The target is the translesion error-prone DNA polymerase V autoproteolytic subunit.

Target sequence: MPEPHTIALDPRPIAADTIPYTIPVMLSKIAAGFPSPADDYIEGRLDLNEHLILHREATFILRISGWSMRDAGIFDGDEILVDRAIEPADGRIVVAALHGELTVKRLRRQNGVVSLVAENPDFSPIILQEGEECLIWGVVTRVLHKV

Starting minibinder sequence: SMKVYIVYYLSAEVEKINPEKGMFAGLFKSKKEAEKYAKKLQKAYKEYNKEHPENPRTYKIREEDA

This is the structural model for those sequences.
């Protein structure tokens, strides 16, 4: 039996308003060896929401189940940020509503053909047909992998 | 068909930022499904448009090469 396609679950919108929270930004590189205390290396401060999120009102966090996107660094149990306001371009990783599920694939838009490609060689591309019920729902912008 | 169908919306704010493309709402290979979805969204924003007459949303479809 082939492994299940990677699906995205439980879409939740991110918070619409937040109190800005900045973290220190380290100097460009730390050479081999122990770094000095963080205050010695602070170059500036960064609000992660501003850094990571382009369209706050269109961004959702979803949970990942499955392994068909493994070679793109998206693993079972990860979370993803999906921006629904970004127009999907060729080569982007997208969430598509297909057969009642939100499946995660790389989008190919070339030569008049639209296909959804897994990042796992065990899975065949899905070529979208004109009569098919498929919506490209949003574009994956970040993967959140808990280590 | 060599086309995709993009559902998008315009509003006063969106026209200031991206008048040529509008705000993306969905990509379809099927024109029929794009039209169904655009009507669904337009209906869903009927009350919002009444409550926000300064910035109502209008959903539209454009064709693009795939």

Every structure here is a computer model, and every effect on binding is predicted from those models rather than measured.

## Candidate 1: K21H

What happens when K21H puts a histidine in one of the binder's loops?

Prediction: Affinity falls. The binder's Lys21 only grazes the target's Glu87, and the histidine variant cannot be placed reliably on the target. Lysine's positive charge may help near that acidic residue, but such a faint contact explains little. The starting sequence remains the working design.

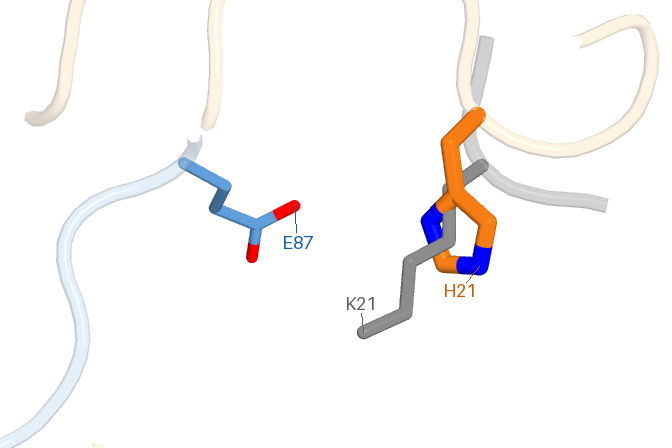
K21H beside the target's Glu87, with the old side chain in gray, the new one in orange and the target's residues in blue. Here and below, any dashes link polar atoms that lie close in one sampled model; the discussion ignores those that don't recur across predictions.

## Candidate 2: E64N

How does the binder fare with E64N, which swaps an acid for a shorter, neutral amide in its third strand?

Prediction: The mutation lowers predicted affinity and is dropped. The binder's Glu64 forms a salt bridge with the target's Arg109, while also lying near the like-charged Glu87. Asparagine would remove both the attraction and the repulsion. The salt bridge may matter more, though the variant's binding position is too uncertain to confirm this.

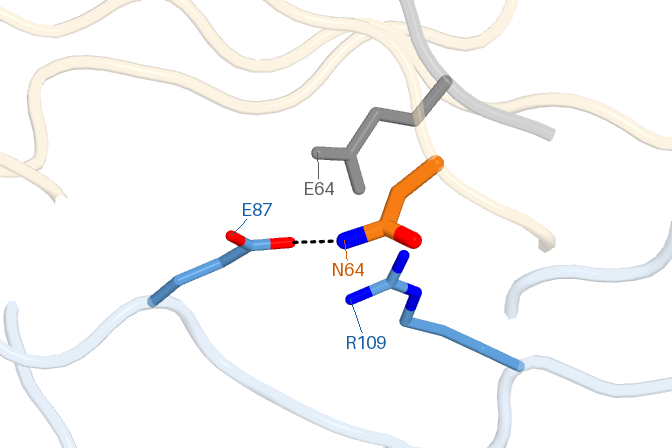
E64N with the target's Glu87 and Arg109.

## Candidate 3: L27W

What does L27W, a tryptophan in the binder's second strand, do to the interface?

Prediction: Affinity falls, so leucine stays. The binder's Leu27 nestles against the target's Pro88, Arg109 and Ile136, and its backbone hydrogen-bonds to that of Ile136. No dependable arrangement emerges with tryptophan. Its rigid double ring may be too bulky for this space.

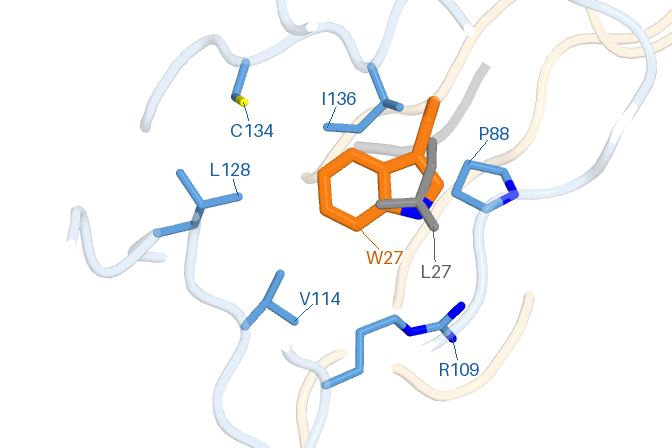
L27W among the target's Pro88, Arg109, Val114, Leu128, Cys134 and Ile136.

## Candidate 4: G26F

One position earlier on that strand, what comes of adding a side chain with G26F?

Prediction: Affinity goes down, and the working design keeps its glycine. The binder's Gly26 makes only glancing contact with the target's Leu135 and Ile136. A phenyl ring could in principle suit such hydrophobic neighbours, but the modelling finds no convincing fit. The position may lack room, or it may depend on glycine's backbone freedom.

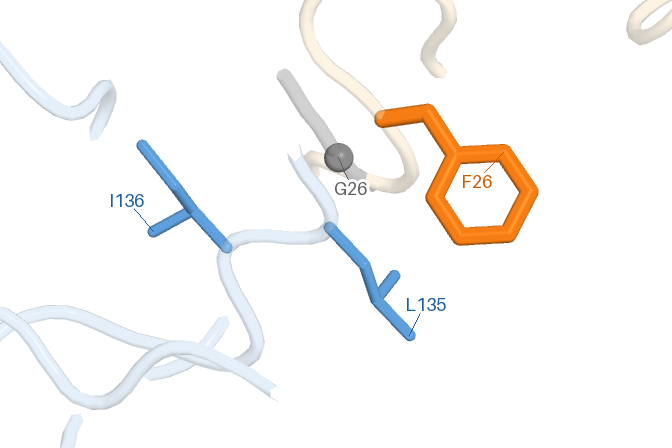
G26F next to the target's Leu135 and Ile136.

## Candidate 5: S1Q+F24L

What if S1Q+F24L changes the binder's first residue and its second strand together?

Prediction: The pair lowers predicted affinity, and neither mutation is kept. The binder's Ser1 hardly reaches the target's Gly112 and Glu130, whereas Phe24 lies across the target loop formed by Ala85, Ile86, Glu87 and Pro88. The variant has no reliable placement. Losing the flat ring is a plausible cause, but its effect cannot be separated from that of S1Q.

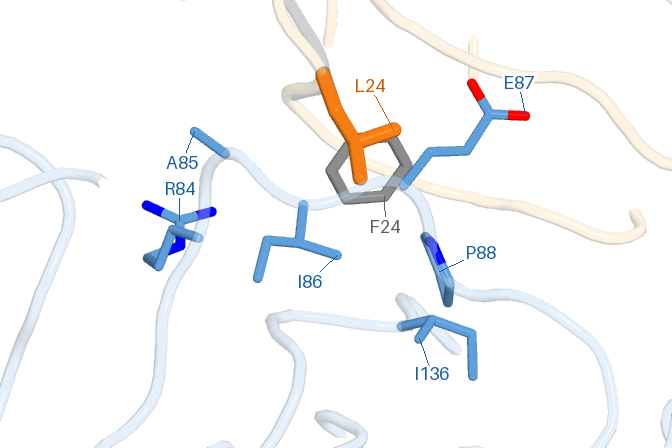
F24L, with the variant laid onto the earlier design's pose, beside the target's Arg84 to Pro88 and Ile136.

## Candidate 6: L27M

How does an unbranched, flexible side chain, introduced by L27M, compare with leucine in the second strand?

Prediction: Affinity rises. The binder's Met27 retains leucine's contacts with the target's Pro88, Arg109 and Ile136, including the backbone hydrogen bond to Ile136, and it also reaches the target's Leu107. Methionine's longer, pliable chain probably extends the hydrophobic packing without disturbing the backbone. L27M joins the working design.

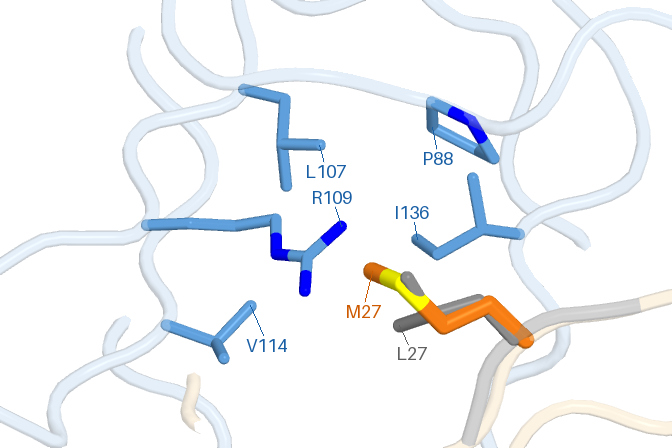
L27M among the target's Pro88, Leu107, Arg109, Val114 and Ile136.

## Candidate 7: F24H

What is the effect of F24H, which puts a smaller, more polar ring in the second strand?

Prediction: Affinity falls relative to the working design, which keeps Phe24. That phenylalanine covers the target loop from Ala85 to Pro88, and with histidine the binder's position becomes uncertain. Reduced hydrophobic contact may be the cost in this particular sequence, though there are no trustworthy new contacts to check.

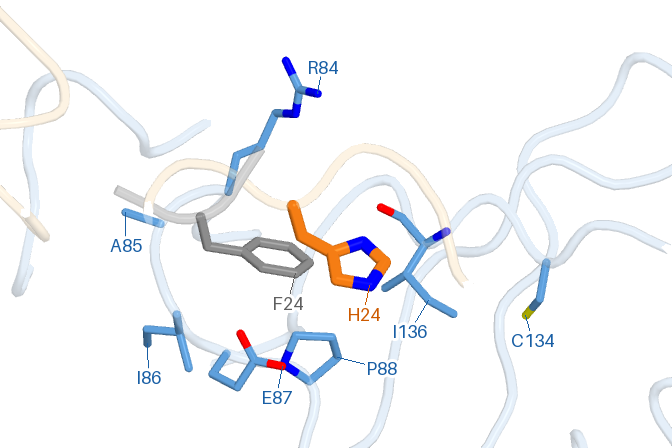
F24H with the target's Arg84 to Pro88, Cys134 and Ile136.

## Candidate 8: E64Y

Back in the third strand, what does an aromatic ring do in E64Y?

Prediction: Affinity falls sharply, and the mutation is discarded. Tyrosine cannot reproduce the salt bridge between the binder's Glu64 and the target's Arg109, and the variant yields no credible complex. Since asparagine and tyrosine both fare worse despite their different shapes, the negative charge is probably what counts here.

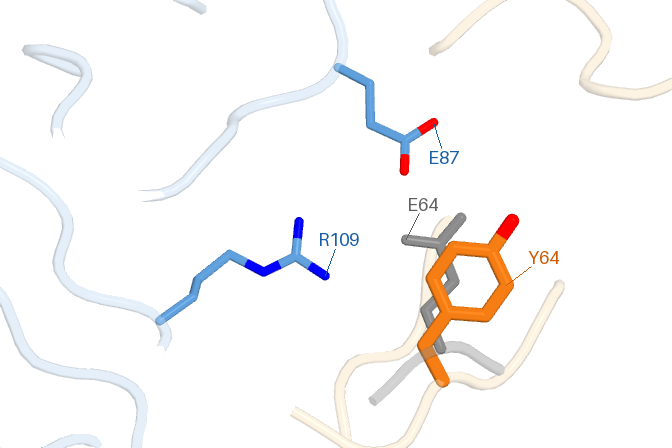
E64Y, with the variant superimposed on the earlier design's pose, near the target's Glu87 and Arg109.

## Candidate 9: K29V

What follows when K29V places a short, branched side chain in the loop after the binder's second strand?

Prediction: Affinity rises substantially. The binder's Lys29 hydrogen-bonds to the backbone of the target's Gly112 and rests against Leu128 and Gln129. Val29 instead meets the target's Val114, Leu128 and Glu132, and forms a backbone-to-backbone hydrogen bond with Gly131.

Other contacts shift too. The binder's Met2 trades packing against the target's Gly112 for a hydrogen bond between their backbones, and gains contact with Val114 and Leu128. The binder's Ser1 loses its hydrogen bond to the target's Glu130, and its Phe28 loses touch with the target's Cys134. A compact, nonpolar residue may let both the loop and the start of the binder chain settle against this patch. K29V is carried forward alongside L27M.

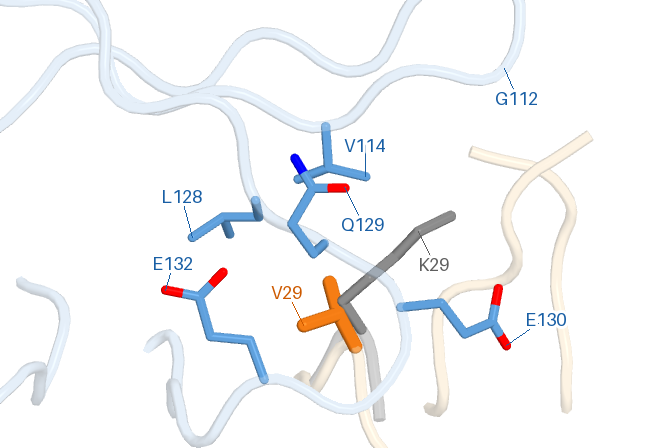
K29V with the target's Gly112, Val114, Leu128, Gln129, Glu130 and Glu132.

## Candidate 10: F24H+F28L

How does the working design respond when F24H+F28L replaces two phenylalanines in its second strand?

Prediction: Together, the mutations raise predicted affinity, and both are kept. The binder's His24 covers the same target stretch as Phe24, from Ala85 to Pro88, and Leu28 takes over Phe28's contact with the target's Leu135. Meanwhile, the binder's Val29 loses contact with the target's Leu128.

These contacts do not explain the gain. F24H alone is unfavorable in candidate 7, but that sequence also lacks K29V, so the comparison does not isolate F28L. The credit belongs to the pair in this setting.

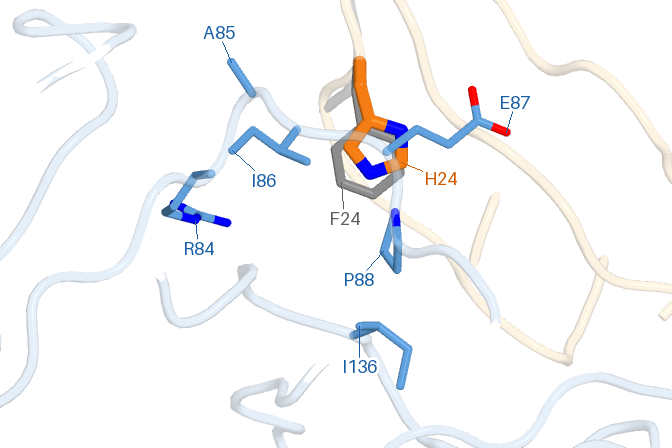
F24H alongside the target's Arg84 to Pro88 and Ile136.

## Candidate 11: V29R

What happens when V29R brings a positive charge to the binder loop facing the target's Glu130 and Glu132?

Prediction: There is a steep fall in affinity, so valine stays. The binder's Arg29 keeps the backbone bond to the target's Gly131, exchanges contact with Glu132 for Val114, Leu128 and Glu130, and hydrogen-bonds to the backbone of Leu128. The binder's Lys21 also gains a salt bridge with the target's Glu87.

However, the binder's Met2 leaves the target's Val114 and Leu128 and rests against Gly112, as it does with lysine at position 29. A long, charged side chain may crowd methionine off this hydrophobic patch, at a cost the new contacts do not repay.

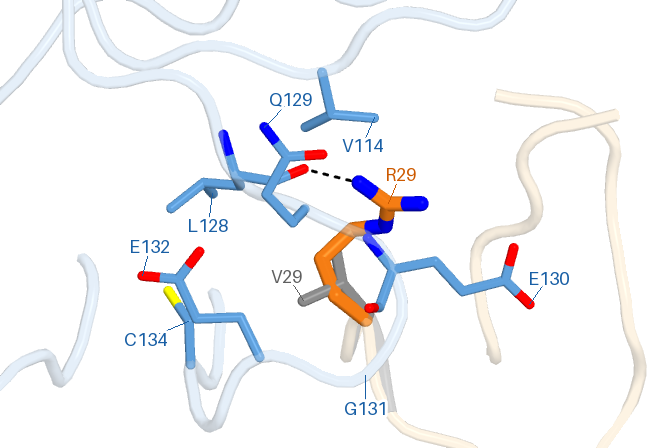
V29R with the target's Val114, Leu128 to Glu132, and Cys134.

## Candidate 12: M27Y

How does tyrosine compare with methionine in the second strand when M27Y is made?

Prediction: Affinity holds about level. The binder's Tyr27 keeps the packing against the target's Pro88 and Ile136 and the backbone bond to Ile136, but loses Leu107 and Arg109. Elsewhere, the binder's Met2 picks up the target's Val113, and its Lys3 gains packing and a backbone hydrogen bond with the target's Glu130. The gains may offset the losses. Met27 remains in the working design.

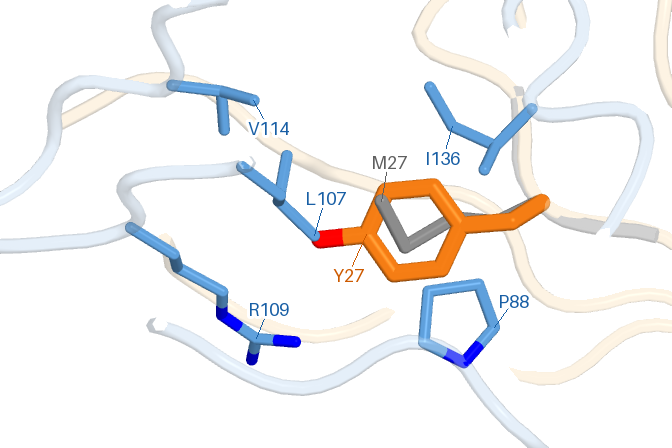
M27Y among the target's Pro88, Leu107, Arg109, Val114 and Ile136.

## Candidate 13: K3T

What does removing a positive charge from the binder's first strand with K3T do?

Prediction: Affinity is essentially unchanged, and the mutation is not adopted. The binder's Lys3 only brushes the target's Glu130, and Thr3 does the same. Although lysine and glutamate carry opposite charges, this pair seems too loosely associated to contribute much.

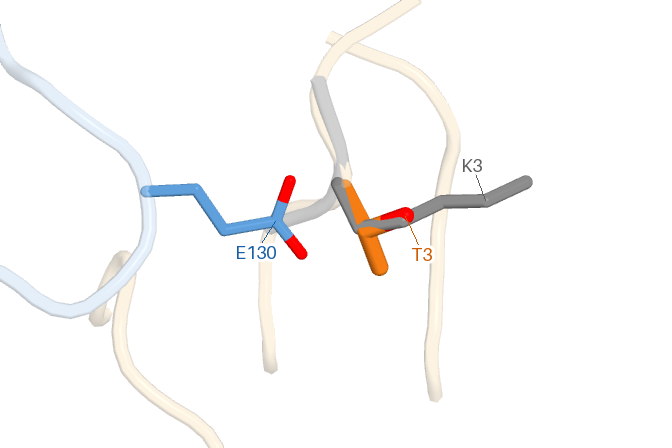
K3T near the target's Glu130.

## Candidate 14: V4Y+H24K

What comes of V4Y+H24K, which adds a ring to the first strand and replaces one with lysine in the second?

Prediction: Affinity falls a long way, and both mutations are left behind. The binder's Val4 sits at the fringe of the target's Arg109 and Val114, while His24 lies along the target's Ala85 to Pro88 loop. The variant cannot be positioned with confidence. Tyrosine may crowd its surroundings, or lysine may cover the loop less well than a ring, and this candidate cannot distinguish the two.

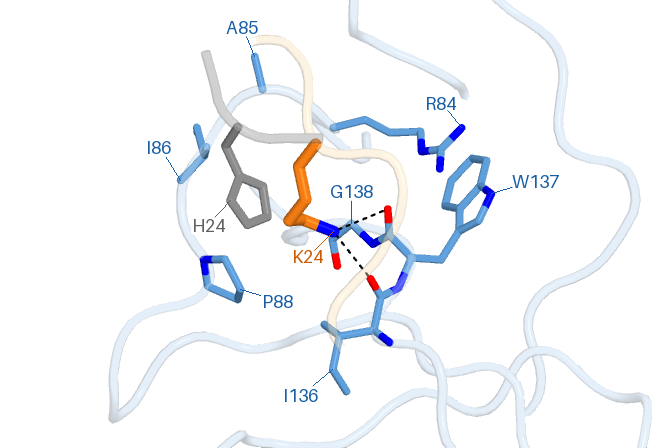
H24K with the target's Arg84 to Ile86, Pro88, and Ile136 to Gly138.

## Candidate 15: R62N

How does R62N, a shorter and neutral side chain in the third strand, affect the design?

Prediction: The change lowers predicted affinity. The binder's Arg62 forms a salt bridge with the target's Glu87, whereas Asn62 makes no lasting contact with the target. The binder's Lys21 pairs with Glu87 instead, and its His24 and Ala25 gain hydrogen bonds to the target's Arg84. These apparently do not make up for the original bridge, and Arg62 is retained.

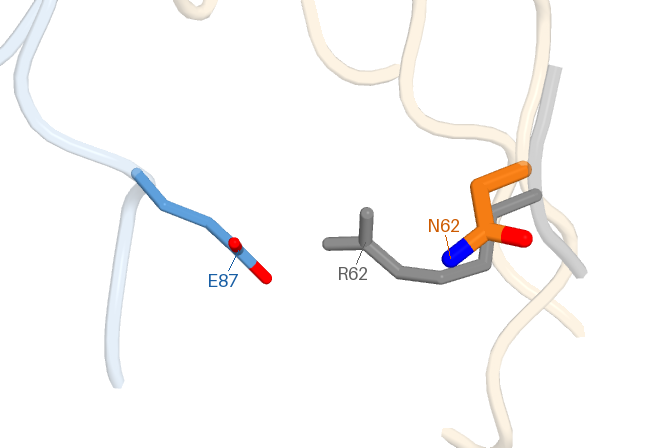
R62N beside the target's Glu87.

## Candidate 16: M2D

What if M2D puts an acid in the loop at the start of the binder?

Prediction: Affinity falls, so methionine stays. The binder's Met2 shares a backbone hydrogen bond with the target's Gly112 and lies against Val114, Leu128, Gln129 and Glu130. Asp2 packs only against Gly112 and brings its negative charge close to Glu130. The binder's Ser1 gains backbone bonds to the target's Val114 and Leu128, plus contact with Glu130, but lost hydrophobic packing and charge repulsion probably outweigh them.

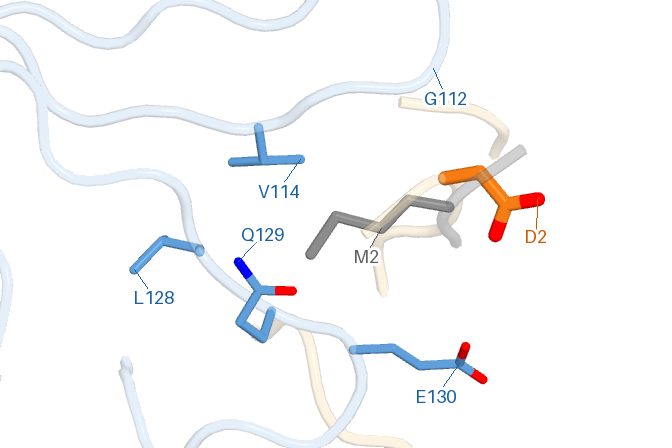
M2D with the target's Gly112, Val114, Leu128, Gln129 and Glu130.

## Candidate 17: K3A

What is the result of trimming a first-strand lysine to a methyl group with K3A?

Prediction: Affinity stays about the same, and the working design keeps Lys3. Like lysine, the binder's Ala3 has only marginal contact with the target's Glu130. Together with the threonine result, this suggests that the interface asks little of this side chain.

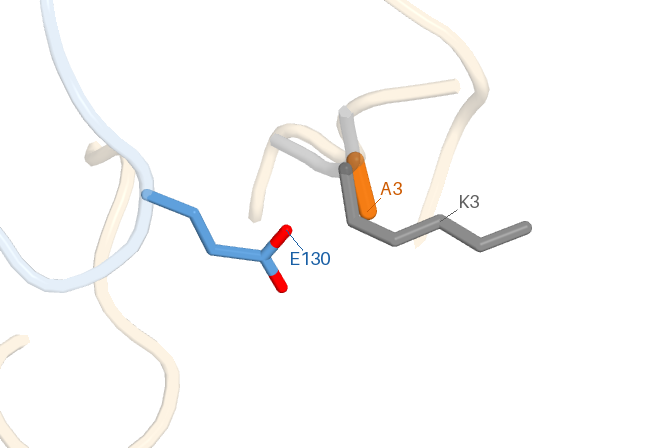
K3A near the target's Glu130.

## Candidate 18: M27E

How does the second strand fare when M27E places an acid near the target's Arg109?

Prediction: Affinity falls heavily, and the mutation is rejected. The binder's Glu27 does form a salt bridge with Arg109, and it keeps the packing and backbone bond with the target's Ile136. The binder's Lys21 also gains a bridge to the target's Glu87. But methionine's packing against the target's Pro88, Leu107 and Arg109 is gone. Losing that packing and drawing a charge out of water into a largely nonpolar site likely costs more than the bridges return.

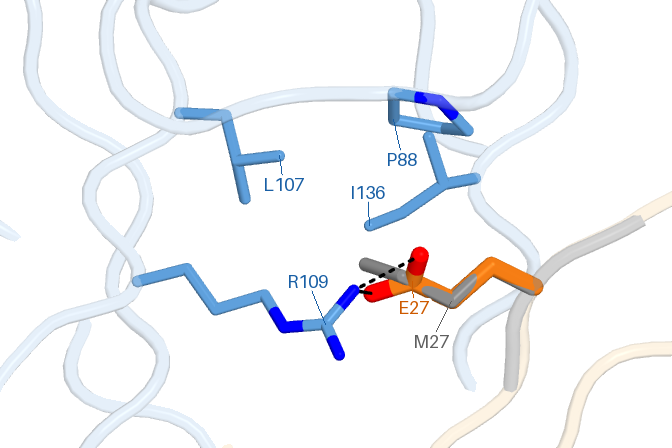
M27E among the target's Pro88, Leu107, Arg109 and Ile136.

## Candidate 19: L28W

What does a much larger side chain in the second strand, L28W, bring?

Prediction: Affinity goes down, so leucine is kept. The binder's Leu28 rests on the target's Leu135, and Trp28 touches both Leu135 and Cys134. However, Tyr37 in the binder's second helix loses its own contact with Leu135. The tryptophan may be gaining ground at its neighbour's expense.

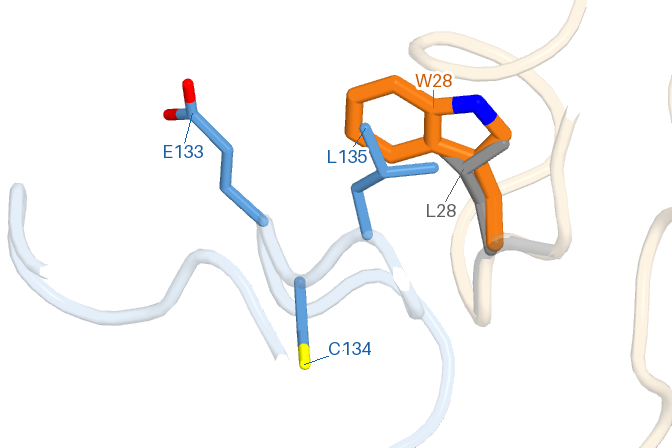
L28W beside the target's Glu133, Cys134 and Leu135.

## The final design

The best design overall is candidate 10, which carries F24H+L27M+F28L+K29V. Its predicted affinity is far above that of the starting design, and its interface is modelled with confidence.

Final sequence: SMKVYIVYYLSAEVEKINPEKGMHAGMLVSKKEAEKYAKKLQKAYKEYNKEHPENPRTYKIREEDA

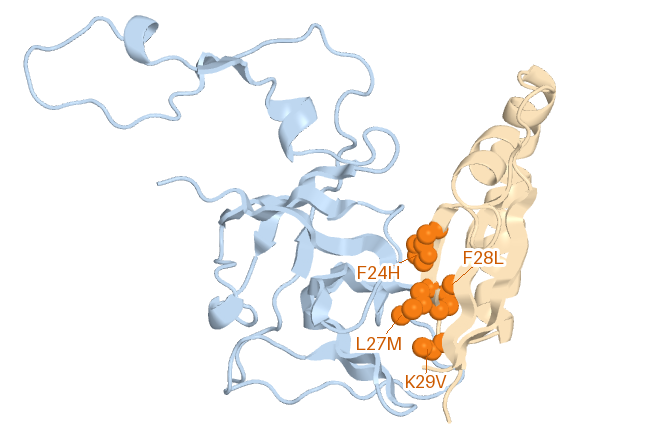
The whole final complex, with the target in pale blue, the binder in pale orange and the side chains that differ from the start as orange spheres.

## What this target wants from a binder

The predictions favor an interface built on the binder's second strand and the following loop, with backbone hydrogen bonds from position 27 to the target's Ile136 and from position 29 to its Gly131. Binder position 27 suits an uncharged, largely hydrophobic side chain: methionine reaches the target's Leu107, and tyrosine does about as well. Position 29 favors compact valine, which seems to leave the target's Val114 and Leu128 available to the binder's hydrophobic Met2.

The binder's His24 and Leu28 are favored as a pair, with the ring against the target's Ala85 to Pro88 loop and the leucine sharing the target's Leu135 with the binder's Tyr37. On the third strand, the predictions favor complementary charges, with Arg62 facing the target's Glu87 and Glu64 facing its Arg109. Binder position 3 tolerates each substitution tried.

The models argue against acids at binder positions 2 and 27, long positive side chains at 29, tryptophan at 27 or 28, phenylalanine at 26, histidine at 21, and neutral replacements at 62 or 64. In these predictions, a new salt bridge or hydrogen bond seldom makes up for losing the hydrophobic packing of the binder's Met2 or Met27.